Designing a minibinder against ClpS

Target, the bacterial ATP-dependent Clp protease adapter protein ClpS: MAESPTPVATPLTTETPSTSAGDGLEARVIVYNCDCHTYQQVIGLFCECIPGMTASRAFELAWKIDHHGEAVVFTGAWKQAEEIAGKLGNGGLRVAIQ

Starting binder, 76 residues: SNMKKDLIEFLKNPENFEDFLKAVLEMEDEEAILFFEEVIEEMEKRGLIDELLKDEKIKELYEKLRKKFEEIKAQQ

The predicted pose of the binder on its target:
């Protein structure tokens, strides 16, 4: 049985559900592997765009994306997660918020 | 992946290599640490390490990292 993988079609639109999981509770910013960036580019974006990012953590996250296909790069408030995801997306990374 | 091919070119730069060694020394994920050990071993096979190790600070970090690699493997 081929259950369609249900990644909710990622809305590029910014419609704001003002409730649910976004009530000031934790949000997760996820970055996906796209084979279009080098370690240097990914690490640079993480250090520039994510508050508190260290080089050690950035290398580890880049490794996870490279080998696992994705990694959670930030967990925190929804407003901050949206800002971070926007910056990472402007850098060309494939990003989602959960 | 393409990210791995570019990593060795990035690490040929002594400043980048030094930062990389510091990063791996602080790393906690053993699978990631062992992957980066493999990257260093590949650089050794290509003859890229000897010039980098002329810098005394880099050499000290490298020796500390070799010890970390041995400790992880001993726990296997």

The site on the target is mostly helical. It offers aromatic surfaces at Y39, F59 and W63, charges at E60, K64 and D66, and a rim that includes T38, Q40, A55, S56, H67 and H68. All structures and outcomes here are computed, not measured. Substitutions are always in the binder, and each mutant is compared with the parent, the best design so far.

Mutant 1. Problem: Binder L7 rests on target Y39, F10 on target Q40, and F36 on target Y39, F59 and W63. Would L7->M/F10->N/F36->N make predicted binding worse or better? Solution: Far worse. The model finds no reliable placement for the binder. Trading two rings for small polar amides probably removes too much hydrophobic surface, though no single substitution can be blamed.

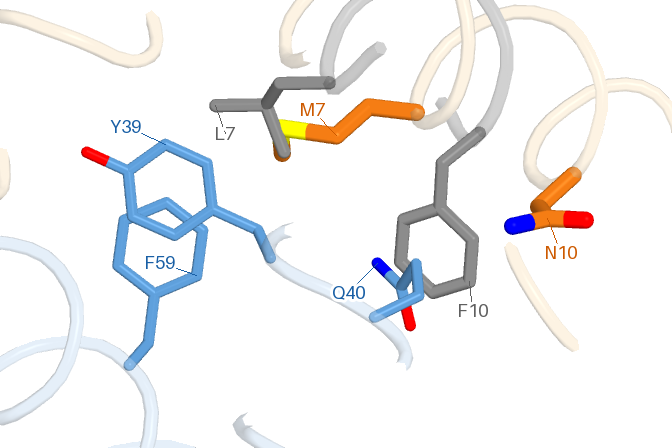
L7->M/F10->N near target Y39, Q40 and F59, with old side chains in gray, new ones in orange and target residues in blue. Only one of the repeated predictions is pictured each time, with dashes for its possible hydrogen bonds; only those that persist from model to model count as bonds in the text.

Mutant 2. Problem: Binder F35 lies against target W63 and H67. Can you tell whether modelled binding gets worse or better with F35->M? Solution: Much worse, most likely. No dependable complex emerges. Methionine is hydrophobic but flexible, and may be a poor stand-in for a flat ring against tryptophan.

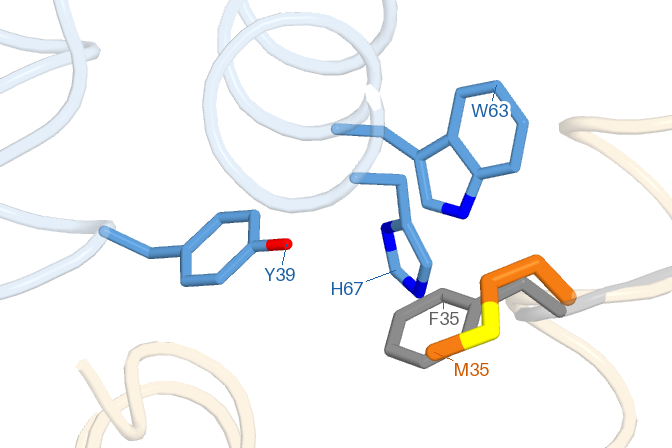
F35->M near target Y39, W63 and H67.

Mutant 3. Problem: Binder M3 touches target T38, Y39 and D66. Binder D29 and E31 both touch target W63, and D29 also makes a backbone hydrogen bond with target E60, despite their like charges. Does M3->E/D29->E/E31->I make the predicted association less stable? Solution: Yes, far less stable. The binder's position becomes uncertain. A new negative charge beside target D66 is one possible cause.

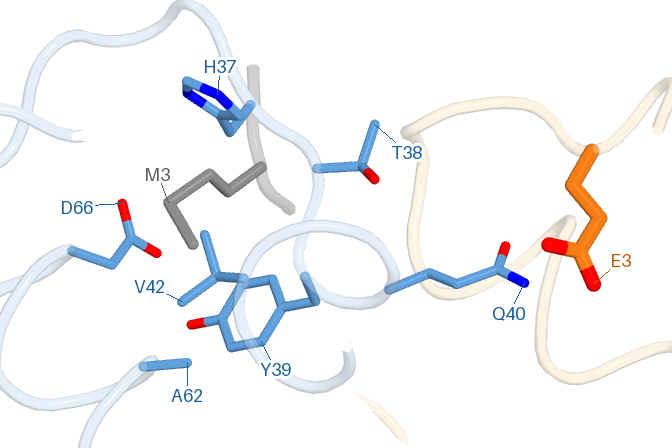
M3->E, laid onto the parent's pose, near target T38, Y39 and D66.

Mutant 4. Problem: Binder M27, in a loop, contacts target F59 and E60. How does M27->F affect the computed favourability of binding? Solution: It goes down. The ring keeps the same partners and binder L7 reaches target F59, but binder M3 leaves target T38 and binder F36 leaves target Y39. These mixed changes do not clearly explain the loss.

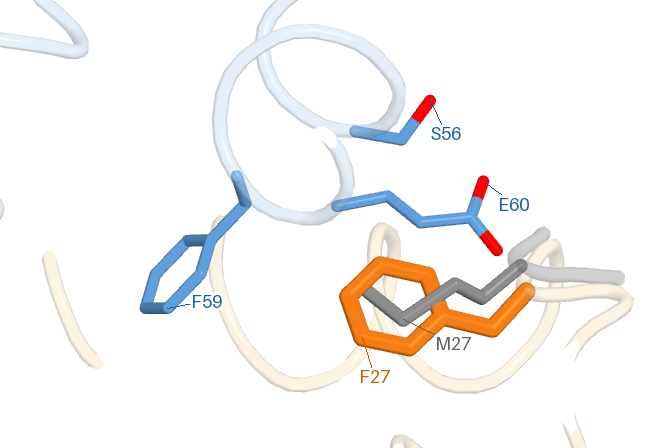
M27->F near target S56, F59 and E60.

Mutant 5. Problem: Binder F35 still sits against target W63 and H67. Would F35->L be expected to weaken binding or strengthen it? Solution: Weaken it greatly. Again no bound arrangement is convincing. Since both leucine and methionine fall short, this position seems to need the size or flatness of a ring as well as hydrophobicity.

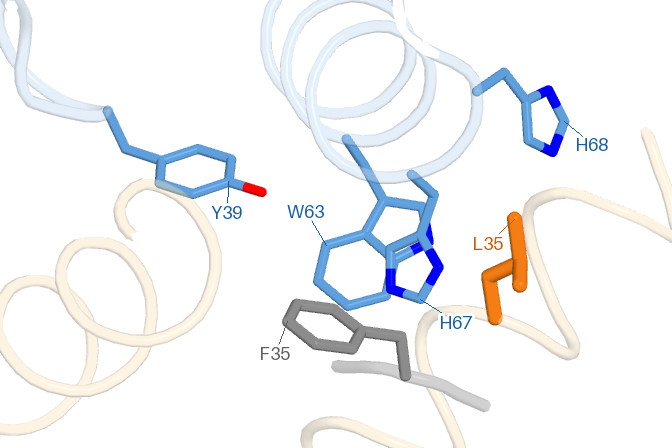
F35->L near target Y39, W63, H67 and H68.

Mutant 6. Problem: Binder D19, in the second helix, has no lasting contact with the target. Does predicted binding get worse or better with D19->Y? Solution: Better, most likely. The tyrosine settles against target A55 and F59, while binder E26 and M27 gain backbone hydrogen bonds with target S56. A large ring probably covers nonpolar surface that a short, charged side chain cannot use. This mutant becomes the parent.

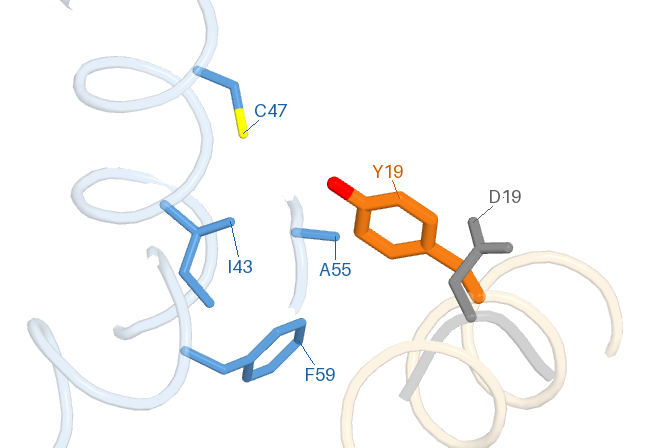
D19->Y near target I43, A55 and F59.

Mutant 7. Problem: Binder K4 grazes target Y39, F10 rests on target Q40, and L34 has no regular partner. Does K4->R/F10->L/L34->E make the modelled association less stable? Solution: No, it becomes more stable. The binder shifts, with L10 meeting target Y39, Q40 and F59, E34 meeting target W63, and R4 only brushing target Y39 and H67. Binder D6 gains a hydrogen bond to the backbone of target Y39. The smaller leucine may allow a closer fit, but the credit belongs to the set, and all three substitutions carry forward.

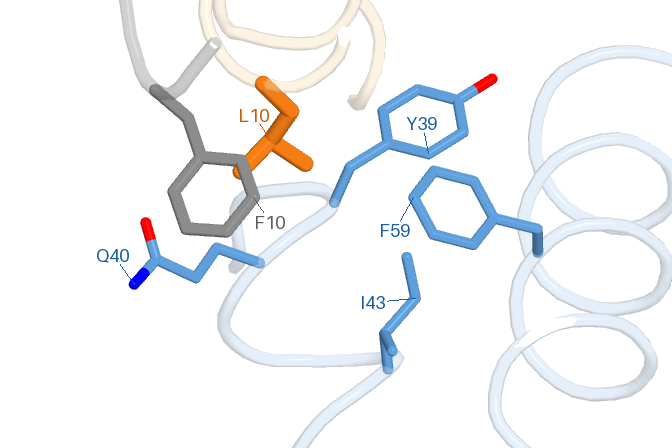
F10->L near target Y39, Q40, I43 and F59.

Mutant 8. Problem: Binder L7 touches target Y39 and binder E34 touches target W63. Binder E31 lies on target W63, forms a salt bridge with target K64 and hydrogen-bonds to target H68. How does L7->M/E31->G/E34->I affect the predicted favourability of binding? Solution: It falls sharply, leaving no trustworthy pose. Glycine cannot make the glutamate's side-chain contacts and tends to loosen helices, although the other substitutions may also contribute.

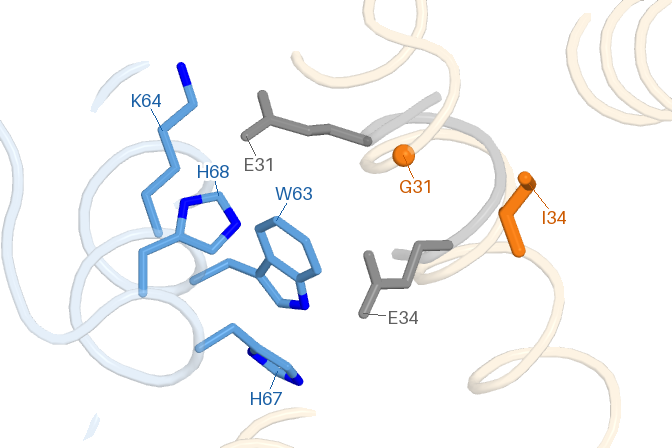
E31->G/E34->I, laid onto the parent's pose, near target W63, K64, H67 and H68.

Mutant 9. Problem: Binder E31 engages target W63, K64 and H68, E34 touches target W63, and E37 has no steady partner. Would E31->D/E34->K/E37->F make computed binding worse or better? Solution: Worse. Binder D31 keeps only target W63, and neither K34 nor F37 finds a partner. The binder moves, and its D6 and L10 slip off target Y39. Reversing a charge in the region of target K64 may be part of the cost.

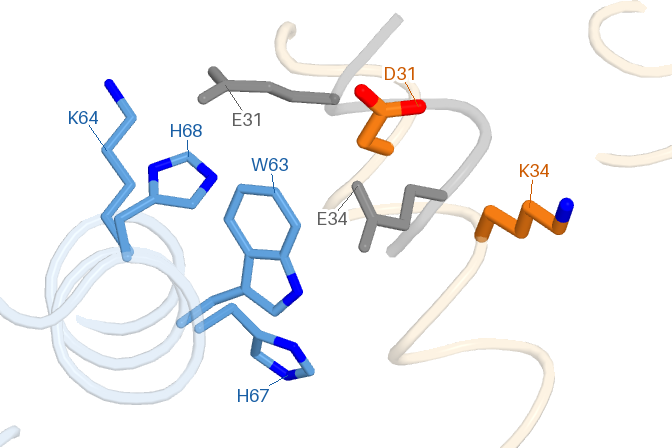
E31->D/E34->K near target W63, K64, H67 and H68.

Mutant 10. Problem: Binder M3 now nestles against target Y39, V42, A62 and D66, and binder E31 still engages target W63, K64 and H68. Is binding expected to get worse or better with M3->Q/E31->S? Solution: Far worse, most likely. Binder Q3 hydrogen-bonds to target D66 but loses the nonpolar contacts, and S31 keeps only target W63. As the pose shifts, binder D6 and L10 leave target Y39. The glutamine's hydrogen bond apparently cannot repay these losses.

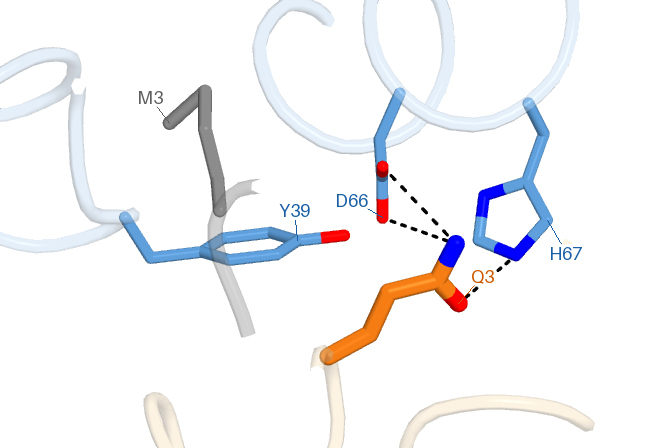
M3->Q near target Y39, D66 and H67, with the old binder laid onto the new pose.

Mutant 11. Problem: Binder M3 has those same partners, and binder E38 hydrogen-bonds to target W63 and H67. Does M3->S/E38->D make the predicted association less stable? Solution: Yes, by a wide margin. Binder S3 touches target Y39 and hydrogen-bonds to target D66, but binder D38 loses its hold, perhaps because it is too short. The binder shifts, and its D6 gives up the hydrogen bonds to the target backbone.

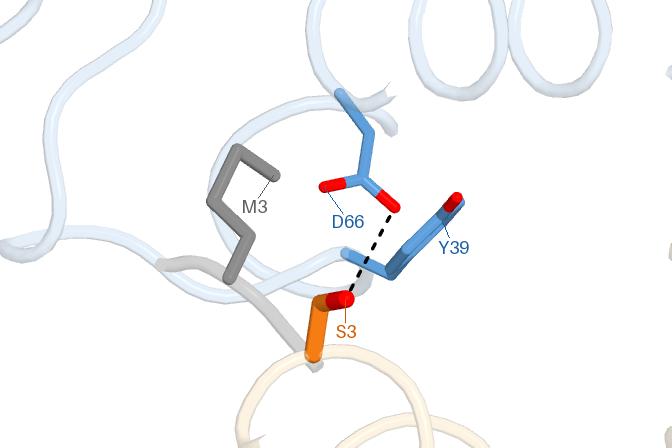
M3->S near target Y39 and D66, with the old binder laid onto the new pose.

Mutant 12. Problem: Binder M3 and L7 both contact target Y39, while binder M27 lies on target E60 and W63. How does M3->L/L7->F/M27->F affect the modelled favourability of binding? Solution: It drops steeply. Binder L3 meets target Y39, D66 and H67, and both new rings reach target F59. Yet the pose changes, and binder D6 loses target T38 and Y39. The added bulk may push the first helix out of place.

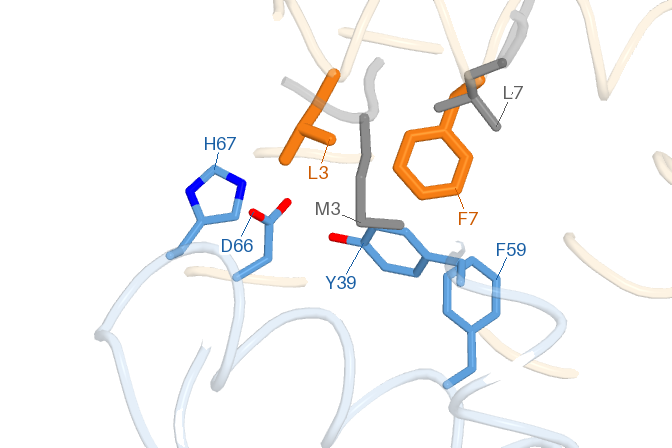
M3->L/L7->F near target Y39, F59, D66 and H67, with the old binder laid onto the new pose.

Mutant 13. Problem: Binder E26 sits close to the like charge of target E60, and binder E31 engages target W63, K64 and H68. Would E26->N/E31->D make predicted binding worse or better? Solution: Better. Binder N26 makes no steady contact but removes the like-charge pairing. Binder D31 gives up target K64 while keeping target W63 and H68, and binder R4 gains a salt bridge with target D66. Relief of repulsion is a plausible reason, though neither substitution is tested alone. Both enter the parent.

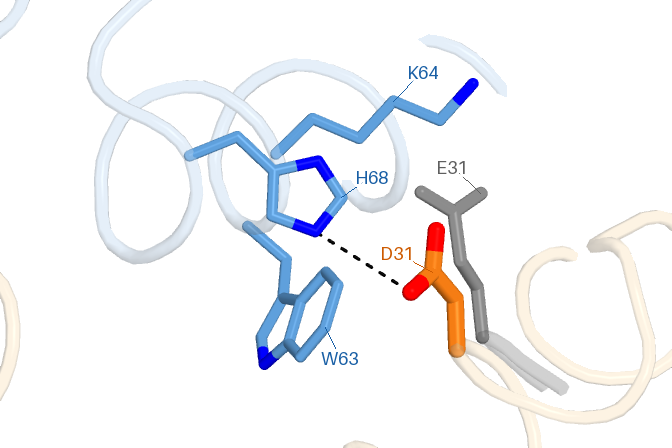
E31->D near target W63, K64 and H68.

Mutant 14. Problem: Binder D6 rests on target T38 and Y39 and hydrogen-bonds to the backbone of target Y39 and Q40. Does computed binding get worse or better with D6->N? Solution: Worse, most likely. Binder N6 touches target T38 and hydrogen-bonds to target Q40, but the original backbone bonds are gone. A carboxylate probably suits the backbone NH groups at the start of a helix better than a neutral amide does.

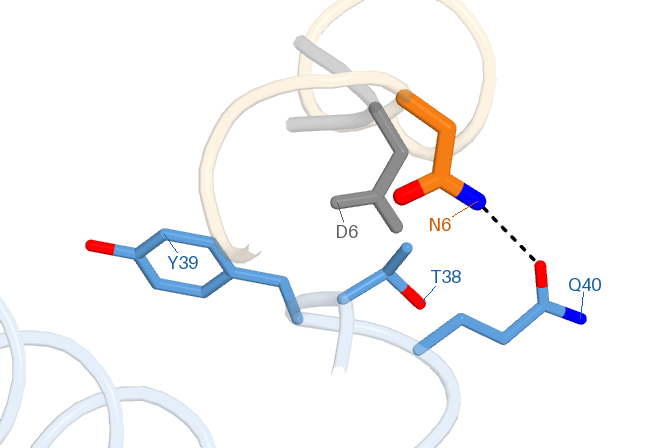
D6->N near target T38, Y39 and Q40.

Mutant 15. Problem: In this parent, binder M3 only skims target D66, D6 holds the backbone of target Y39 and Q40, and L11 touches target F59. Does M3->L/D6->A/L11->V make the predicted association less stable? Solution: Yes, much less stable. Binder L3 reaches target Y39 and V11 keeps target F59, but A6 retains only target T38. Given mutant 14, the missing carboxylate is the likeliest cause.

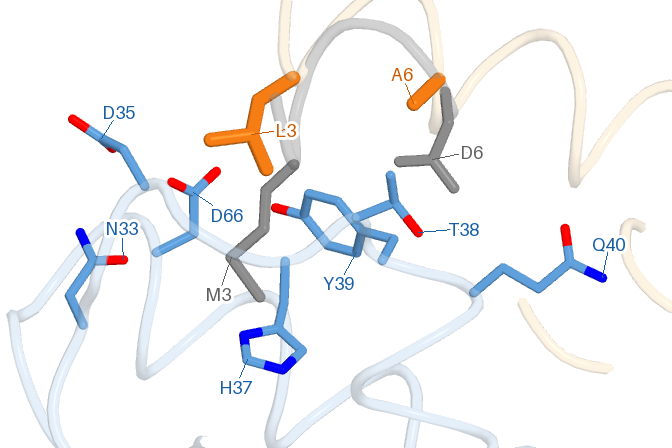
M3->L/D6->A near target T38, Y39, Q40 and D66.

Mutant 16. Problem: Binder K22 brushes target S56, while binder N13 and R66 have no steady partners. How does N13->D/K22->E/R66->K affect the expected favourability of binding? Solution: It goes down a long way. None of the new residues holds on to the target, yet the binder shifts, its D6 leaving target Y39 and its L11 leaving target F59. The direct contacts do not explain this, although the added negative charge might play a part.

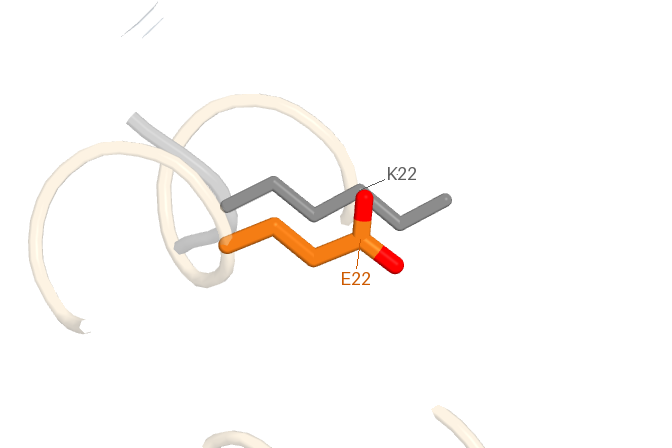
K22->E, with the old binder laid onto the new pose and no target residue close enough to draw.

The best design is mutant 13, which carries K4->R/F10->L/D19->Y/E26->N/E31->D/L34->E. Its modelled interface is confident, and it is predicted to bind far better than the starting binder.

Final sequence: SNMRKDLIELLKNPENFEYFLKAVLNMEDEDAIEFFEEVIEEMEKRGLIDELLKDEKIKELYEKLRKKFEEIKAQQ

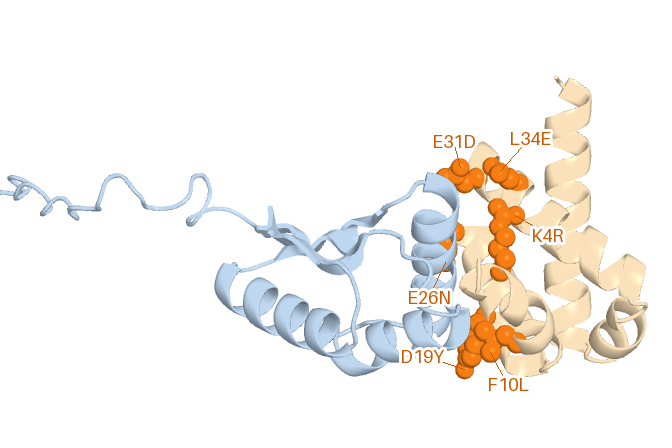
The final complex, with the target in pale blue, the binder in pale orange and the side chains that differ from the start as orange spheres.

What does ClpS want from a binder? The predictions favor nonpolar cover for its aromatic residues. Leucines at binder positions 7, 10 and 11 share target Y39 and F59, a tyrosine at binder position 19 covers target A55 and F59, and binder F35 and M27 lie against target W63. Around these they favor well-placed polar groups: binder D6 for the backbone of target Y39 and Q40, binder R4 for target D66, binder D31 for target H68, and binder E38 for target W63 and H67. Of all these, Y19, F35, M27 and D6 have the firmest support, because their positions are tested by single substitutions.

The predictions argue against swapping the ring at binder position 35 for an aliphatic chain, putting phenylalanine at 27, or neutralising the aspartate at 6. More tentatively, they discourage placing acidic side chains close to target E60 or D66, and adding bulk that displaces the binder's first helix from target Y39.